Engineer: A histidine sits on a strand in this site, with a threonine two places along, and the same pairing recurs on another strand. The target is a 2'-5' RNA ligase family protein from Microbacterium.

Its sequence is: MNAALICPVLAAEAVVERHRDQLDTSSEIGVPPHVTVIVPFALPDALDESLRAELAAVIASVSAFFVEFTDIGWFGEEVAWLRAADDSGFRALTSAVHHAFPDFPPYAGEYEDAVPHLTIGTAPPGTPATLRAATANIRSALPIRAVISEVHYGTYEDHAGSWRVLERLPLGSVAGERTAER

The starting minibinder is: MRFAYNSPPYRRLRERLRRAWRRWARTGSERAERNYERRLRRLSEYERANGIPSMNGFDFHAFLYAD

Co-folded model of the target and the binder:
């Protein structure tokens, strides 16, 4: 059993999911299109009620935010992903969780400057040709706009359909939005 | 607890996994795929035996190429 914190981006599903089904193993596990906040994270057995309340409070300390995915990003030639025009909200979430739960650094501490990203697919298991075809298709449907309003705490195994959401953790209210409506 | 991530045995297993991934990406061969799967299994076994939370299956390979 493994655990992660993600921001689901269901607004992207209509555009990316058919590609993710062929090119991204997280789709087979049952994870929706998402931006990862923290992986690995604590297993359920390691989080008592007090720590779960702390996690919820930390997530709520970050205001809900709009995001636009406006471009295709690449890690080398092997990983294609959706790039947010302004990724500062995702970075704030990861930073807040990491600060409060230092035992769980992003990507086990492998990188200090991990870039927030919504993975389309990888080669392997795809190929350079299938990644290029997918990104060309997706580019015509950009931008994808979403509101990021909750983090999902979930668990998974290494088999199909094993992703399970244990908690849906709301972000904080956007403090200035009501006054801006006037 | 952080020391488990930085231990020389764990770093070696992660480096072997990174090399297996890059070989599979370069060659596309079934042999390279099977070797990658074997290395992933070895890393997962070490993580389980040492109480190390795993990120396997969650875009783990993406950060190998971060800008």
């Amino acid at each position: 059993m493994n655990a992660a914190l993600i921001c689901p981006v269901l607004a992207a599903e209509a555009v990316v999911e058919r590609h993710r089904d062929q090119l991204d193993t997280s789709s087979e596990i049952g994870v929706p299109p998402h931006v990862t906040v923290i992986v690995p994270f604590a297993l359920p057995d390691a989080l008592d009620e007090s720590l779960r309340a702390e996690l919820a409070a930390v997530i709520a300390s970050v205001s809900a935010f709009f995001v636009e995915f406006t471009d295709i990003g690449w890690f080398g030639e092997e990983v294609a992903w959706l790039r947010a025009a302004d990724d500062s909200g995702f970075r704030a979430l990861t930073s807040a969780v990491h600060h409060a739960f230092p035992d769980f650094p992003p990507y086990a501490g492998e990188y200090e400057d991990a870039v927030p990203h919504l993975t389309i697919g990888t080669a392997p298991p795809g190929t350079p040709a299938t990644l290029r075809a997918a990104t060309a298709n997706i580019r015509s449907a950009l931008p994808i706009r979403a509101v990021i309003s909750e983090v999902h705490y979930g668990t998974y195994e290494d088999h199909a359909g094993s992703w399970r959401v244990l908690e849906r953790l709301p972000l904080g209210s956007v403090a200035g939005e009501r006054t801006a409506e006037r | 607890m952080r020391f488990a991530y930085n231990s020389p045995p764990y770093r070696r297993l992660r480096e072997r996994l990174r090399r297996a991934w890059r070989r599979w990406a370069r060659t596309g061969s079934e042999r390279a795929e099977r070797n990658y799967e074997r290395r992933l299994r070895r890393l997962s076994e070490y993580e389980r035996a040492n109480g190390i939370p795993s990120m396997n299956g969650f875009d783990f390979h993406a950060f190998l190429y971060a800008d």

Analyst: Every structure and outcome here is a prediction from a modelled complex, with nothing measured. At the start, the binder's first helix meets target Glu110 and Pro124, while its loop residue Phe58 lies among mostly hydrophobic target side chains. Each variant is built on the best design so far, the incumbent, and compared with it.

Engineer: Which binds more tightly, the binder with Tyr65Leu or the starting design?

Analyst: Neither; they are predicted to be about equivalent. The loop tyrosine rests against target Phe75 and Gly76, whereas leucine meets target Glu78. The exchange seems to be an even one, and the starting design stays.

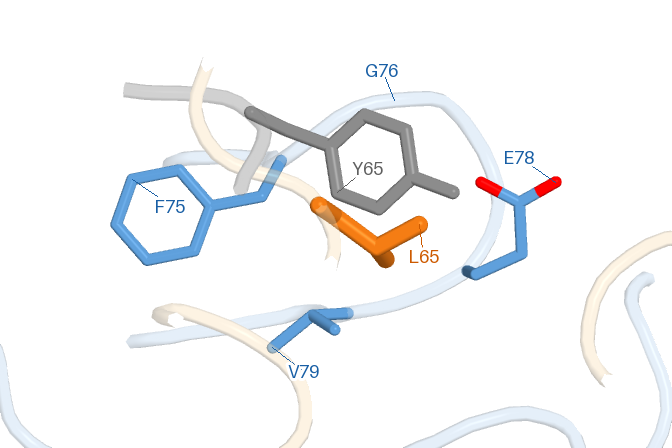
Tyr65Leu near target Phe75, Gly76 and Glu78, with the old side chain gray, the new one orange and target residues blue. Here and below, any dashes link polar atoms that lie close in one sampled model; the text goes by what most predictions agree on, which may be fewer bonds.

Engineer: What does Tyr5Phe+Tyr65Leu do to complex formation?

Analyst: It is predicted to favor it. Binder loop residue 5 keeps target Pro105 and Ala108 and adds Pro40, while binder Leu65 now lies against target Phe75 and Tyr111. Since Tyr65Leu alone is neutral, Phe5 appears to help, by itself or together with the leucine. Perhaps dropping the hydroxyl suits that nonpolar patch. Both mutations carry forward.

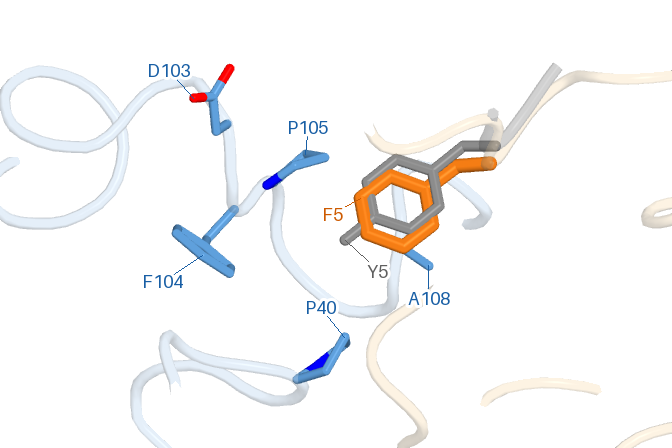
Tyr5Phe beside target Pro40, Pro105 and Ala108.

Engineer: Would His61Asp outcompete the incumbent?

Analyst: Yes, it is expected to. This loop position keeps its hydrogen bonds to target His117 and Thr119 and its contact with Val79, but leaves Phe75. A compact carboxylate may be a better acceptor for those polar side chains. Hydrogen bonds also appear from the binder's Met55 backbone to target Tyr156 and from binder Asp59 to target His34. Asp61 is kept.

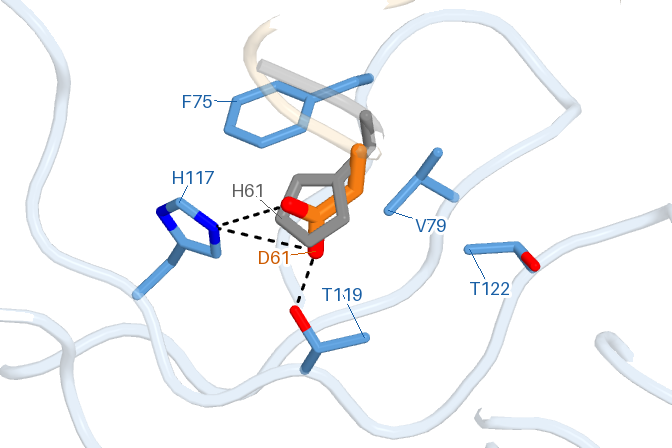
His61Asp with target Phe75, Val79, His117 and Thr119.

Engineer: Does binding rise after Trp21Phe+Leu65Phe?

Analyst: No, predicted binding falls sharply. In the incumbent, helical Trp21 lies against target Glu78, Ala123 and Pro124, and binder Leu65 against target Phe75 and Val79. The variant cannot be placed reliably, so there are no new contacts to explain the loss or to single out either mutation.

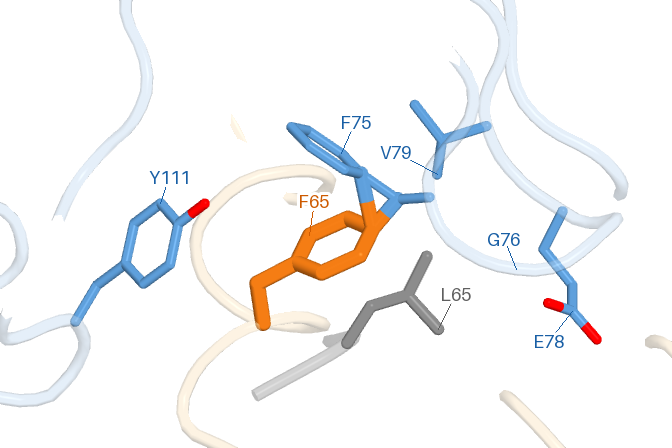
Leu65Phe near target Phe75, Val79 and Tyr111.

Engineer: Is there any binding benefit from Arg11Gln+Arg14Tyr?

Analyst: None; it is a large predicted liability. In the binder's first helix, Arg11 has no lasting target contact, but Arg14 forms a salt bridge with target Glu110. Losing that charge pair is a plausible cause, though the mutations come together and the variant's pose is uncertain.

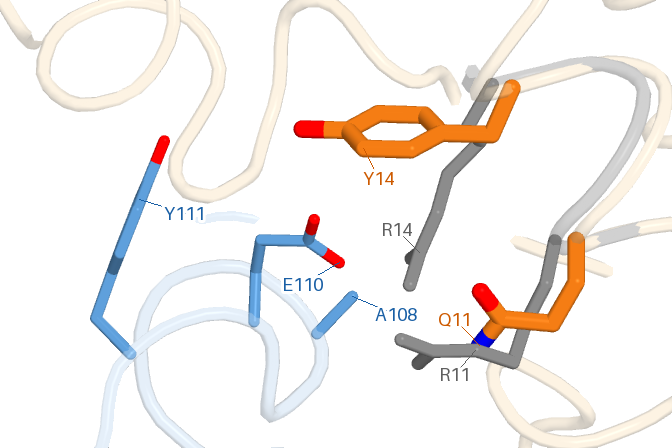
Arg11Gln+Arg14Tyr overlaid on the incumbent's pose, with target Ala108, Glu110 and Tyr111.

Engineer: Between Met1Glu+Asp59Trp and the incumbent, which holds the target more tightly?

Analyst: The incumbent does, by prediction. Binder Met1 only grazes target Asp103, and glutamate finds no steady partner. The binder's loop Asp59 hydrogen-bonds to target His34 and Thr36, whereas tryptophan merely brushes Thr25. The pose shifts, and binder Arg18 loses its salt bridge to target Glu110. The bulky ring may fit poorly, but its effect is not isolated.

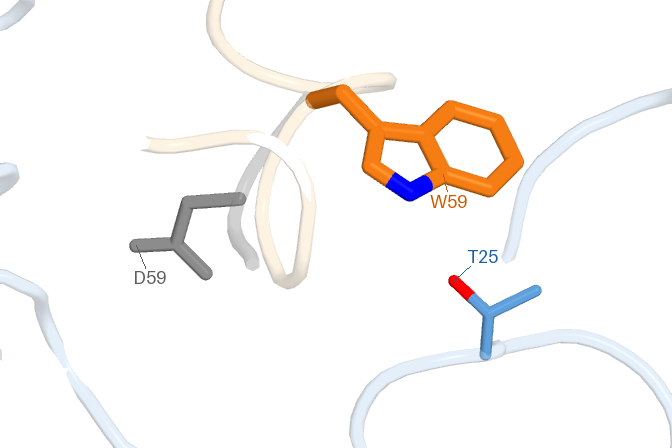
Asp59Trp near target Thr25, with the old binder overlaid on the new pose.

Engineer: How does Phe63Trp+Ala66Val affect complex formation?

Analyst: It is predicted to disfavor it strongly. In the binder's last loop, Phe63 lies against target Glu110 and Tyr111 and makes a backbone hydrogen bond to Tyr111, none of which tryptophan retains. Binder residue 66 touches target Tyr111 either way. The contacts cast more suspicion on Trp63 without clearing Val66.

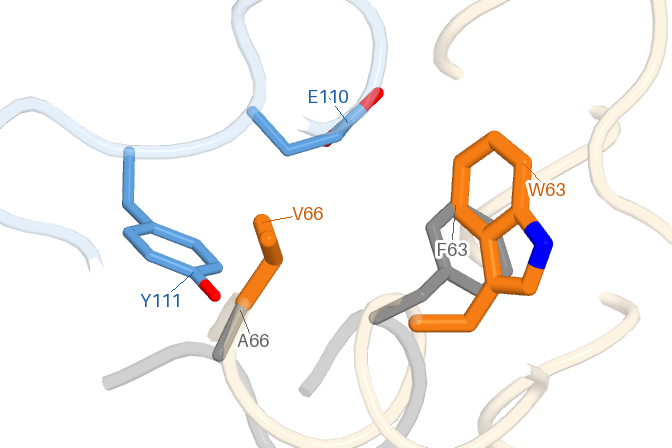
Phe63Trp+Ala66Val beside target Glu110 and Tyr111.

Engineer: Would Phe63Leu beat the incumbent to the target?

Analyst: No, it is expected to lose. The backbone hydrogen bond to target Tyr111 survives, but the packing against Glu110 and Tyr111 goes. Leucine probably covers less of that surface than the phenyl ring does.

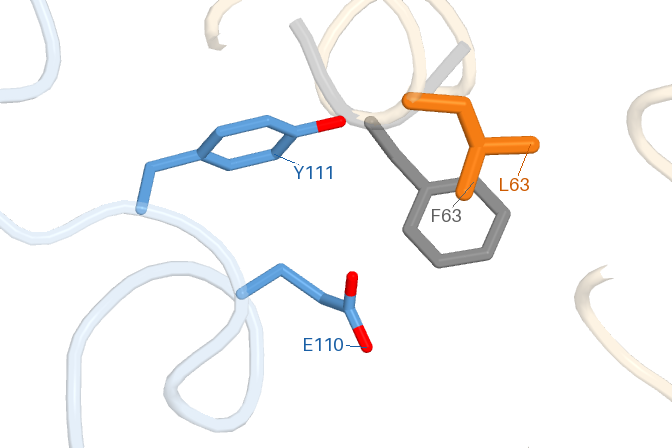
Phe63Leu beside target Glu110 and Tyr111.

Engineer: Does binding go up with Arg2Gln+Phe58Ile?

Analyst: No, computed binding drops a long way. Binder loop residue 2 skims target Asp103 before and after. Binder Phe58 contacts target Ala4, Ile6, Val31, Val39, Tyr156 and Trp163, of which isoleucine keeps only Val31, Tyr156 and Trp163. The hydrogen bond from binder Asp59 to target His34 also goes. An underfilled pocket is the likelier explanation, although Arg2Gln may contribute.

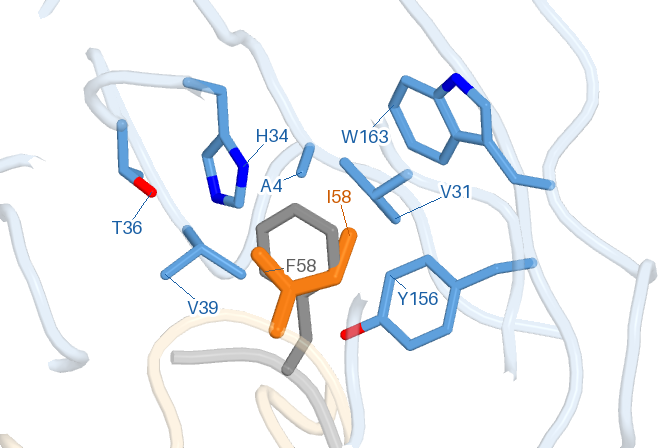
Phe58Ile among target Ala4, Val31, Val39, Tyr156 and Trp163.

Engineer: Does binding gain anything from Met55Leu+Phe58Asn?

Analyst: Nothing; the predicted cost is large. The incumbent's loop Met55 lies across target Val39, Pro40 and Tyr107. Leucine is branched and less flexible, while asparagine offers a small polar amide to the greasy pocket that binder Phe58 fills. Either could hurt, and no dependable pose emerges to show how.

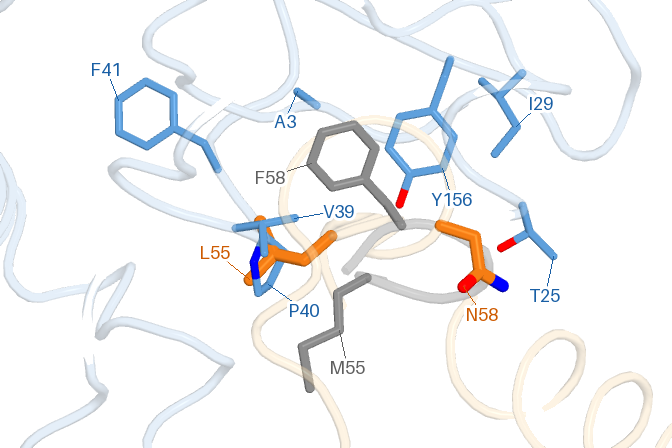
Met55Leu+Phe58Asn overlaid on the incumbent's pose, with target Val39, Pro40 and Tyr156.

Engineer: Compare Asn56Thr+Ala62Trp+Phe63Leu with the incumbent. Which binds more tightly?

Analyst: The variant is predicted to, and it becomes the incumbent. These loop positions keep their backbone hydrogen bonds, 56 to target Tyr156, and 62 and 63 to target Tyr111. Binder Trp62 still meets target Tyr107, but neither it nor binder Leu63 packs against target Tyr111, and Leu63 also leaves target Glu110.

Elsewhere, binder Arg22 gains a salt bridge to target Glu78, and binder Trp21 and Phe60 reach target Thr122 and Thr25 respectively, while binder Met55 and Asp59 lose hydrogen bonds. Since Phe63Leu alone is harmful, one or both companions presumably compensate, perhaps by adjusting how the binder sits.

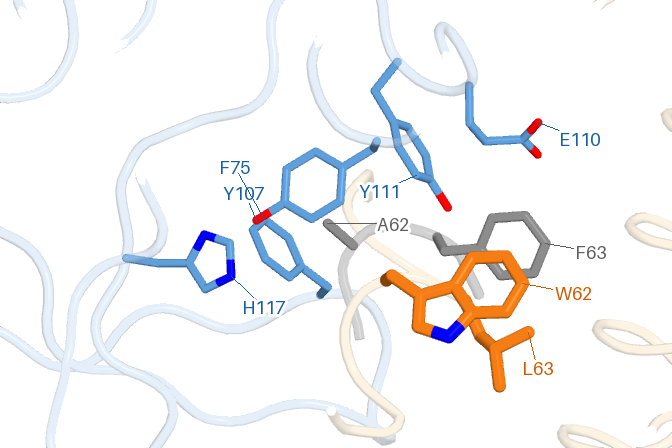
Ala62Trp+Phe63Leu with target Tyr107, Glu110 and Tyr111.

Engineer: What is the forecast for complex formation with Asp59Tyr?

Analyst: It is predicted to be strongly disfavored. The incumbent's aspartate now only brushes target Asp24, Thr25, Ser26 and His34. Tyrosine settles against target Thr25, Ile29 and Asp158, but binder Trp21 loses target Thr122 and binder Phe58 loses target Trp163. Making room for a large ring here seems to disturb more valuable contacts, which also fits the tryptophan variant.

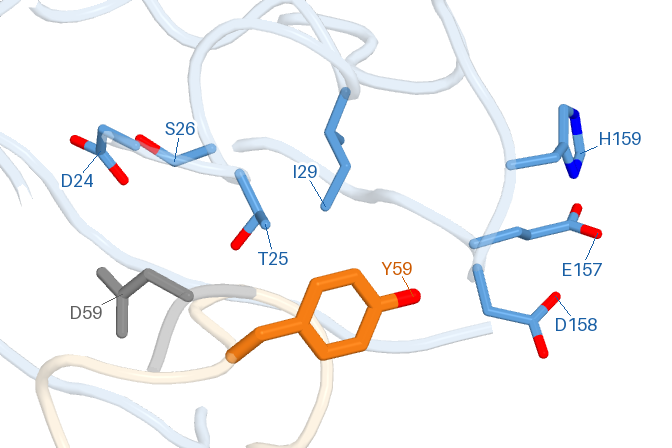
Asp59Tyr near target Thr25, Ile29 and Asp158.

Engineer: Would Phe5Tyr+Trp21Gln+Leu65Ala outcompete the incumbent?

Analyst: No, it is expected to lose badly. It restores the hydroxyl at binder position 5 and removes the ring that meets target Glu78, Thr122 and Pro124. It also trims the leucine lying among target Phe75, Tyr107, Tyr111 and His117. Lost hydrophobic contact is a reasonable guess, but the pose is unreliable and the blame cannot be divided.

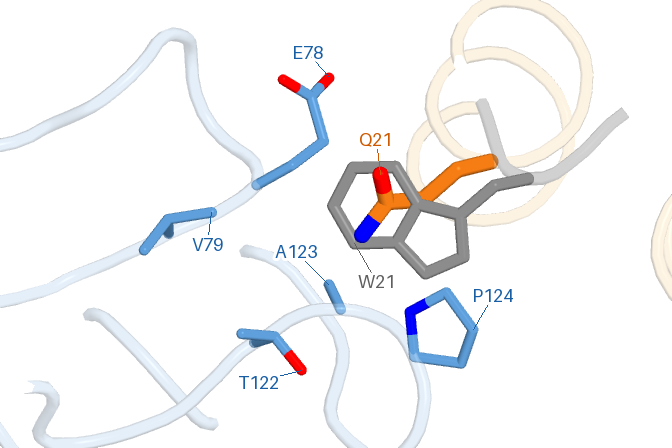
Trp21Gln with target Glu78, Thr122 and Pro124.

Engineer: Does binding increase after Arg14Val+Trp24Arg?

Analyst: No, modelled binding falls steeply. Both helix positions still touch their target partners, Glu110 and Pro124 respectively, but valine cannot form the salt bridge, and arginine gives the proline no aromatic face. The bridge from binder Arg22 to target Glu78 also disappears. Both variants that replace binder Arg14 fare poorly, suggesting its charge matters, though neither isolates it.

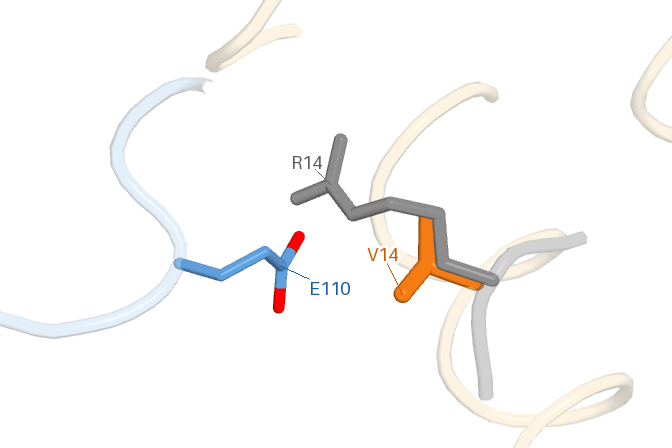
Arg14Val beside target Glu110.

Engineer: Any binding benefit from Asp61Lys+Trp62Pro?

Analyst: None; it is predicted to be a serious liability. Lysine keeps a hydrogen bond to target Thr119 but loses the one to His117. Proline gives up the packing against target Tyr107 and the backbone hydrogen bond to Tyr111, possibly because it lacks an amide hydrogen. New hydrogen bonds from binder Asp59 and the Lys61 backbone apparently do not make up the difference.

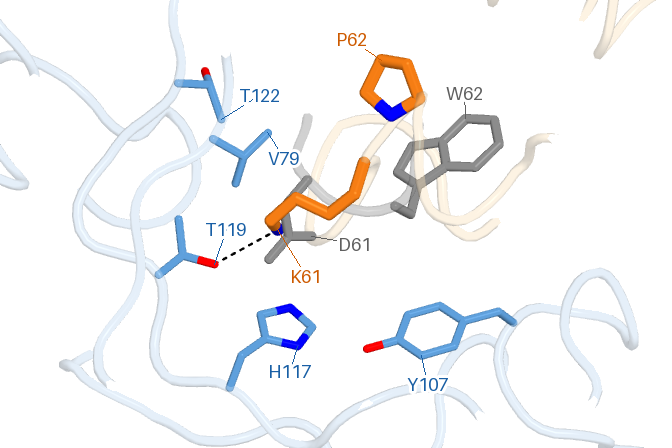
Asp61Lys+Trp62Pro with target Tyr107, His117 and Thr119.

Engineer: Which is the tighter binder, Asp61His+Leu65Tyr or the incumbent?

Analyst: The incumbent, by a wide predicted margin. Histidine rests against target Phe75, Tyr111 and His117 but lacks aspartate's hydrogen bonds to His117 and Thr119. Of leucine's target neighbors, tyrosine keeps only Tyr111, and the pose moves. Both mutations restore starting residues, and the result agrees with the earlier preference for Asp61, though Tyr65 may share responsibility.

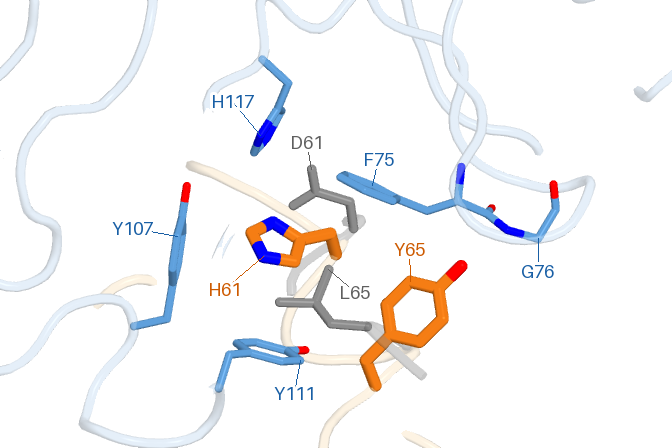
Asp61His+Leu65Tyr near target Phe75, Tyr111 and His117, with the old binder overlaid on the new pose.

Engineer: What should Phe3Met+Asp59Tyr do to complex formation?

Analyst: It is predicted to hinder it greatly. The incumbent's loop Phe3 lies against target Asp103 and Phe104, but the variant has no trustworthy placement to show what methionine does. Asp59Tyr is very damaging alone and could account for the result.

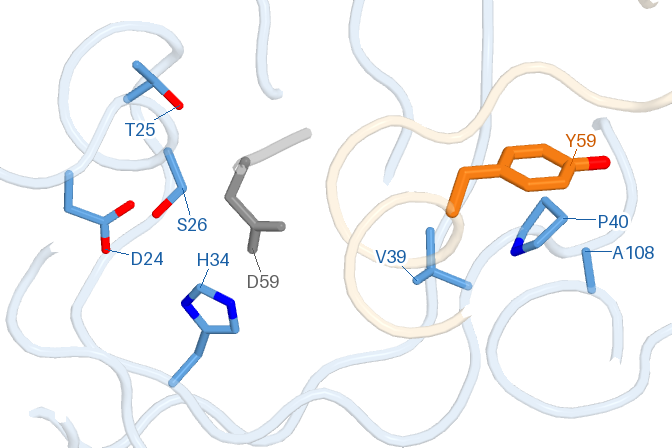
Asp59Tyr overlaid on the incumbent's pose, with target Asp24, Thr25, Ser26 and His34.

Engineer: Would Arg11Lys+Phe60Leu win the target from the incumbent?

Analyst: Yes, it is expected to, and both mutations are kept. Binder helix residue 11 has no stable target contact in either form. In the binder's loop, Phe60 touches target Thr25, Thr122, Pro124 and Pro125, and leucine retains only Thr25. However, binder Trp21 gains a hydrogen bond to the backbone of target Pro124, the binder's Ser54 backbone bonds to target Tyr156, and binder Asp59 settles against target Ser26. The smaller side chain may let its neighbors seat better, though Lys11 could play a part.

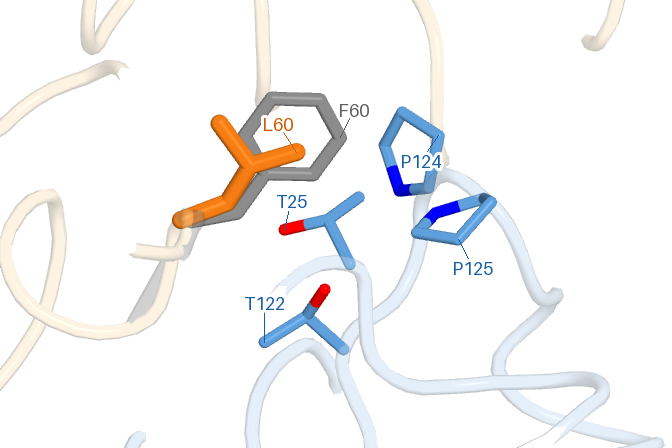
Phe60Leu with target Thr25, Thr122, Pro124 and Pro125.

Engineer: Which design is best overall?

Analyst: That last variant, which is predicted to bind far better than the start. It carries Tyr5Phe+Arg11Lys+Asn56Thr+Phe60Leu+His61Asp+Ala62Trp+Phe63Leu+Tyr65Leu, and its interface is modelled with confidence.

Its sequence is: MRFAFNSPPYKRLRERLRRAWRRWARTGSERAERNYERRLRRLSEYERANGIPSMTGFDLDWLLLAD

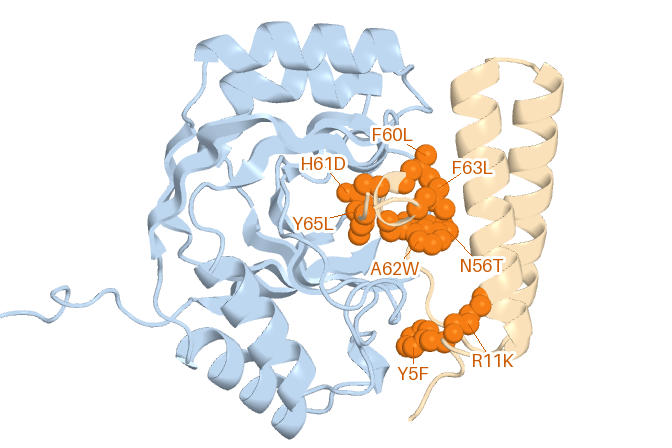
The whole final complex, with the target pale blue, the binder pale orange and side chains that differ from the start as orange spheres.

Engineer: So what does this target want from a binder?

Analyst: The predictions favor a binder loop that combines hydrophobic packing with well-placed hydrogen bonds. Phe58 fills the pocket around target Val31, Tyr156 and Trp163, and Met55 covers target Val39 and Pro40. A small acidic residue at 61 pairs with target His117 and Thr119. The backbone of binder residues 62 to 65 bonds to target Tyr111, with Leu65 tucked among the target's aromatic rings. Near the binder's other end, Phe5 suits target Pro105 and Ala108.

On the binder's helix, they favor arginines at 14 and 18 facing target Glu110 and at 22 facing Glu78, with tryptophans at 21 and 24 against target Pro124. That advice rests on contacts and combined mutations, so it is less certain.

They argue against a large aromatic at binder position 59, histidine at 61, and Phe63Leu by itself. Combined mutations also caution against shrinking 58 or 21, removing the charge at 14, or placing lysine at 61 and proline at 62. Extra contact at one position is no guarantee: the favored designs keep modest side chains at 59 and 60, which seem to leave the binder's Trp21 and Phe58 well seated.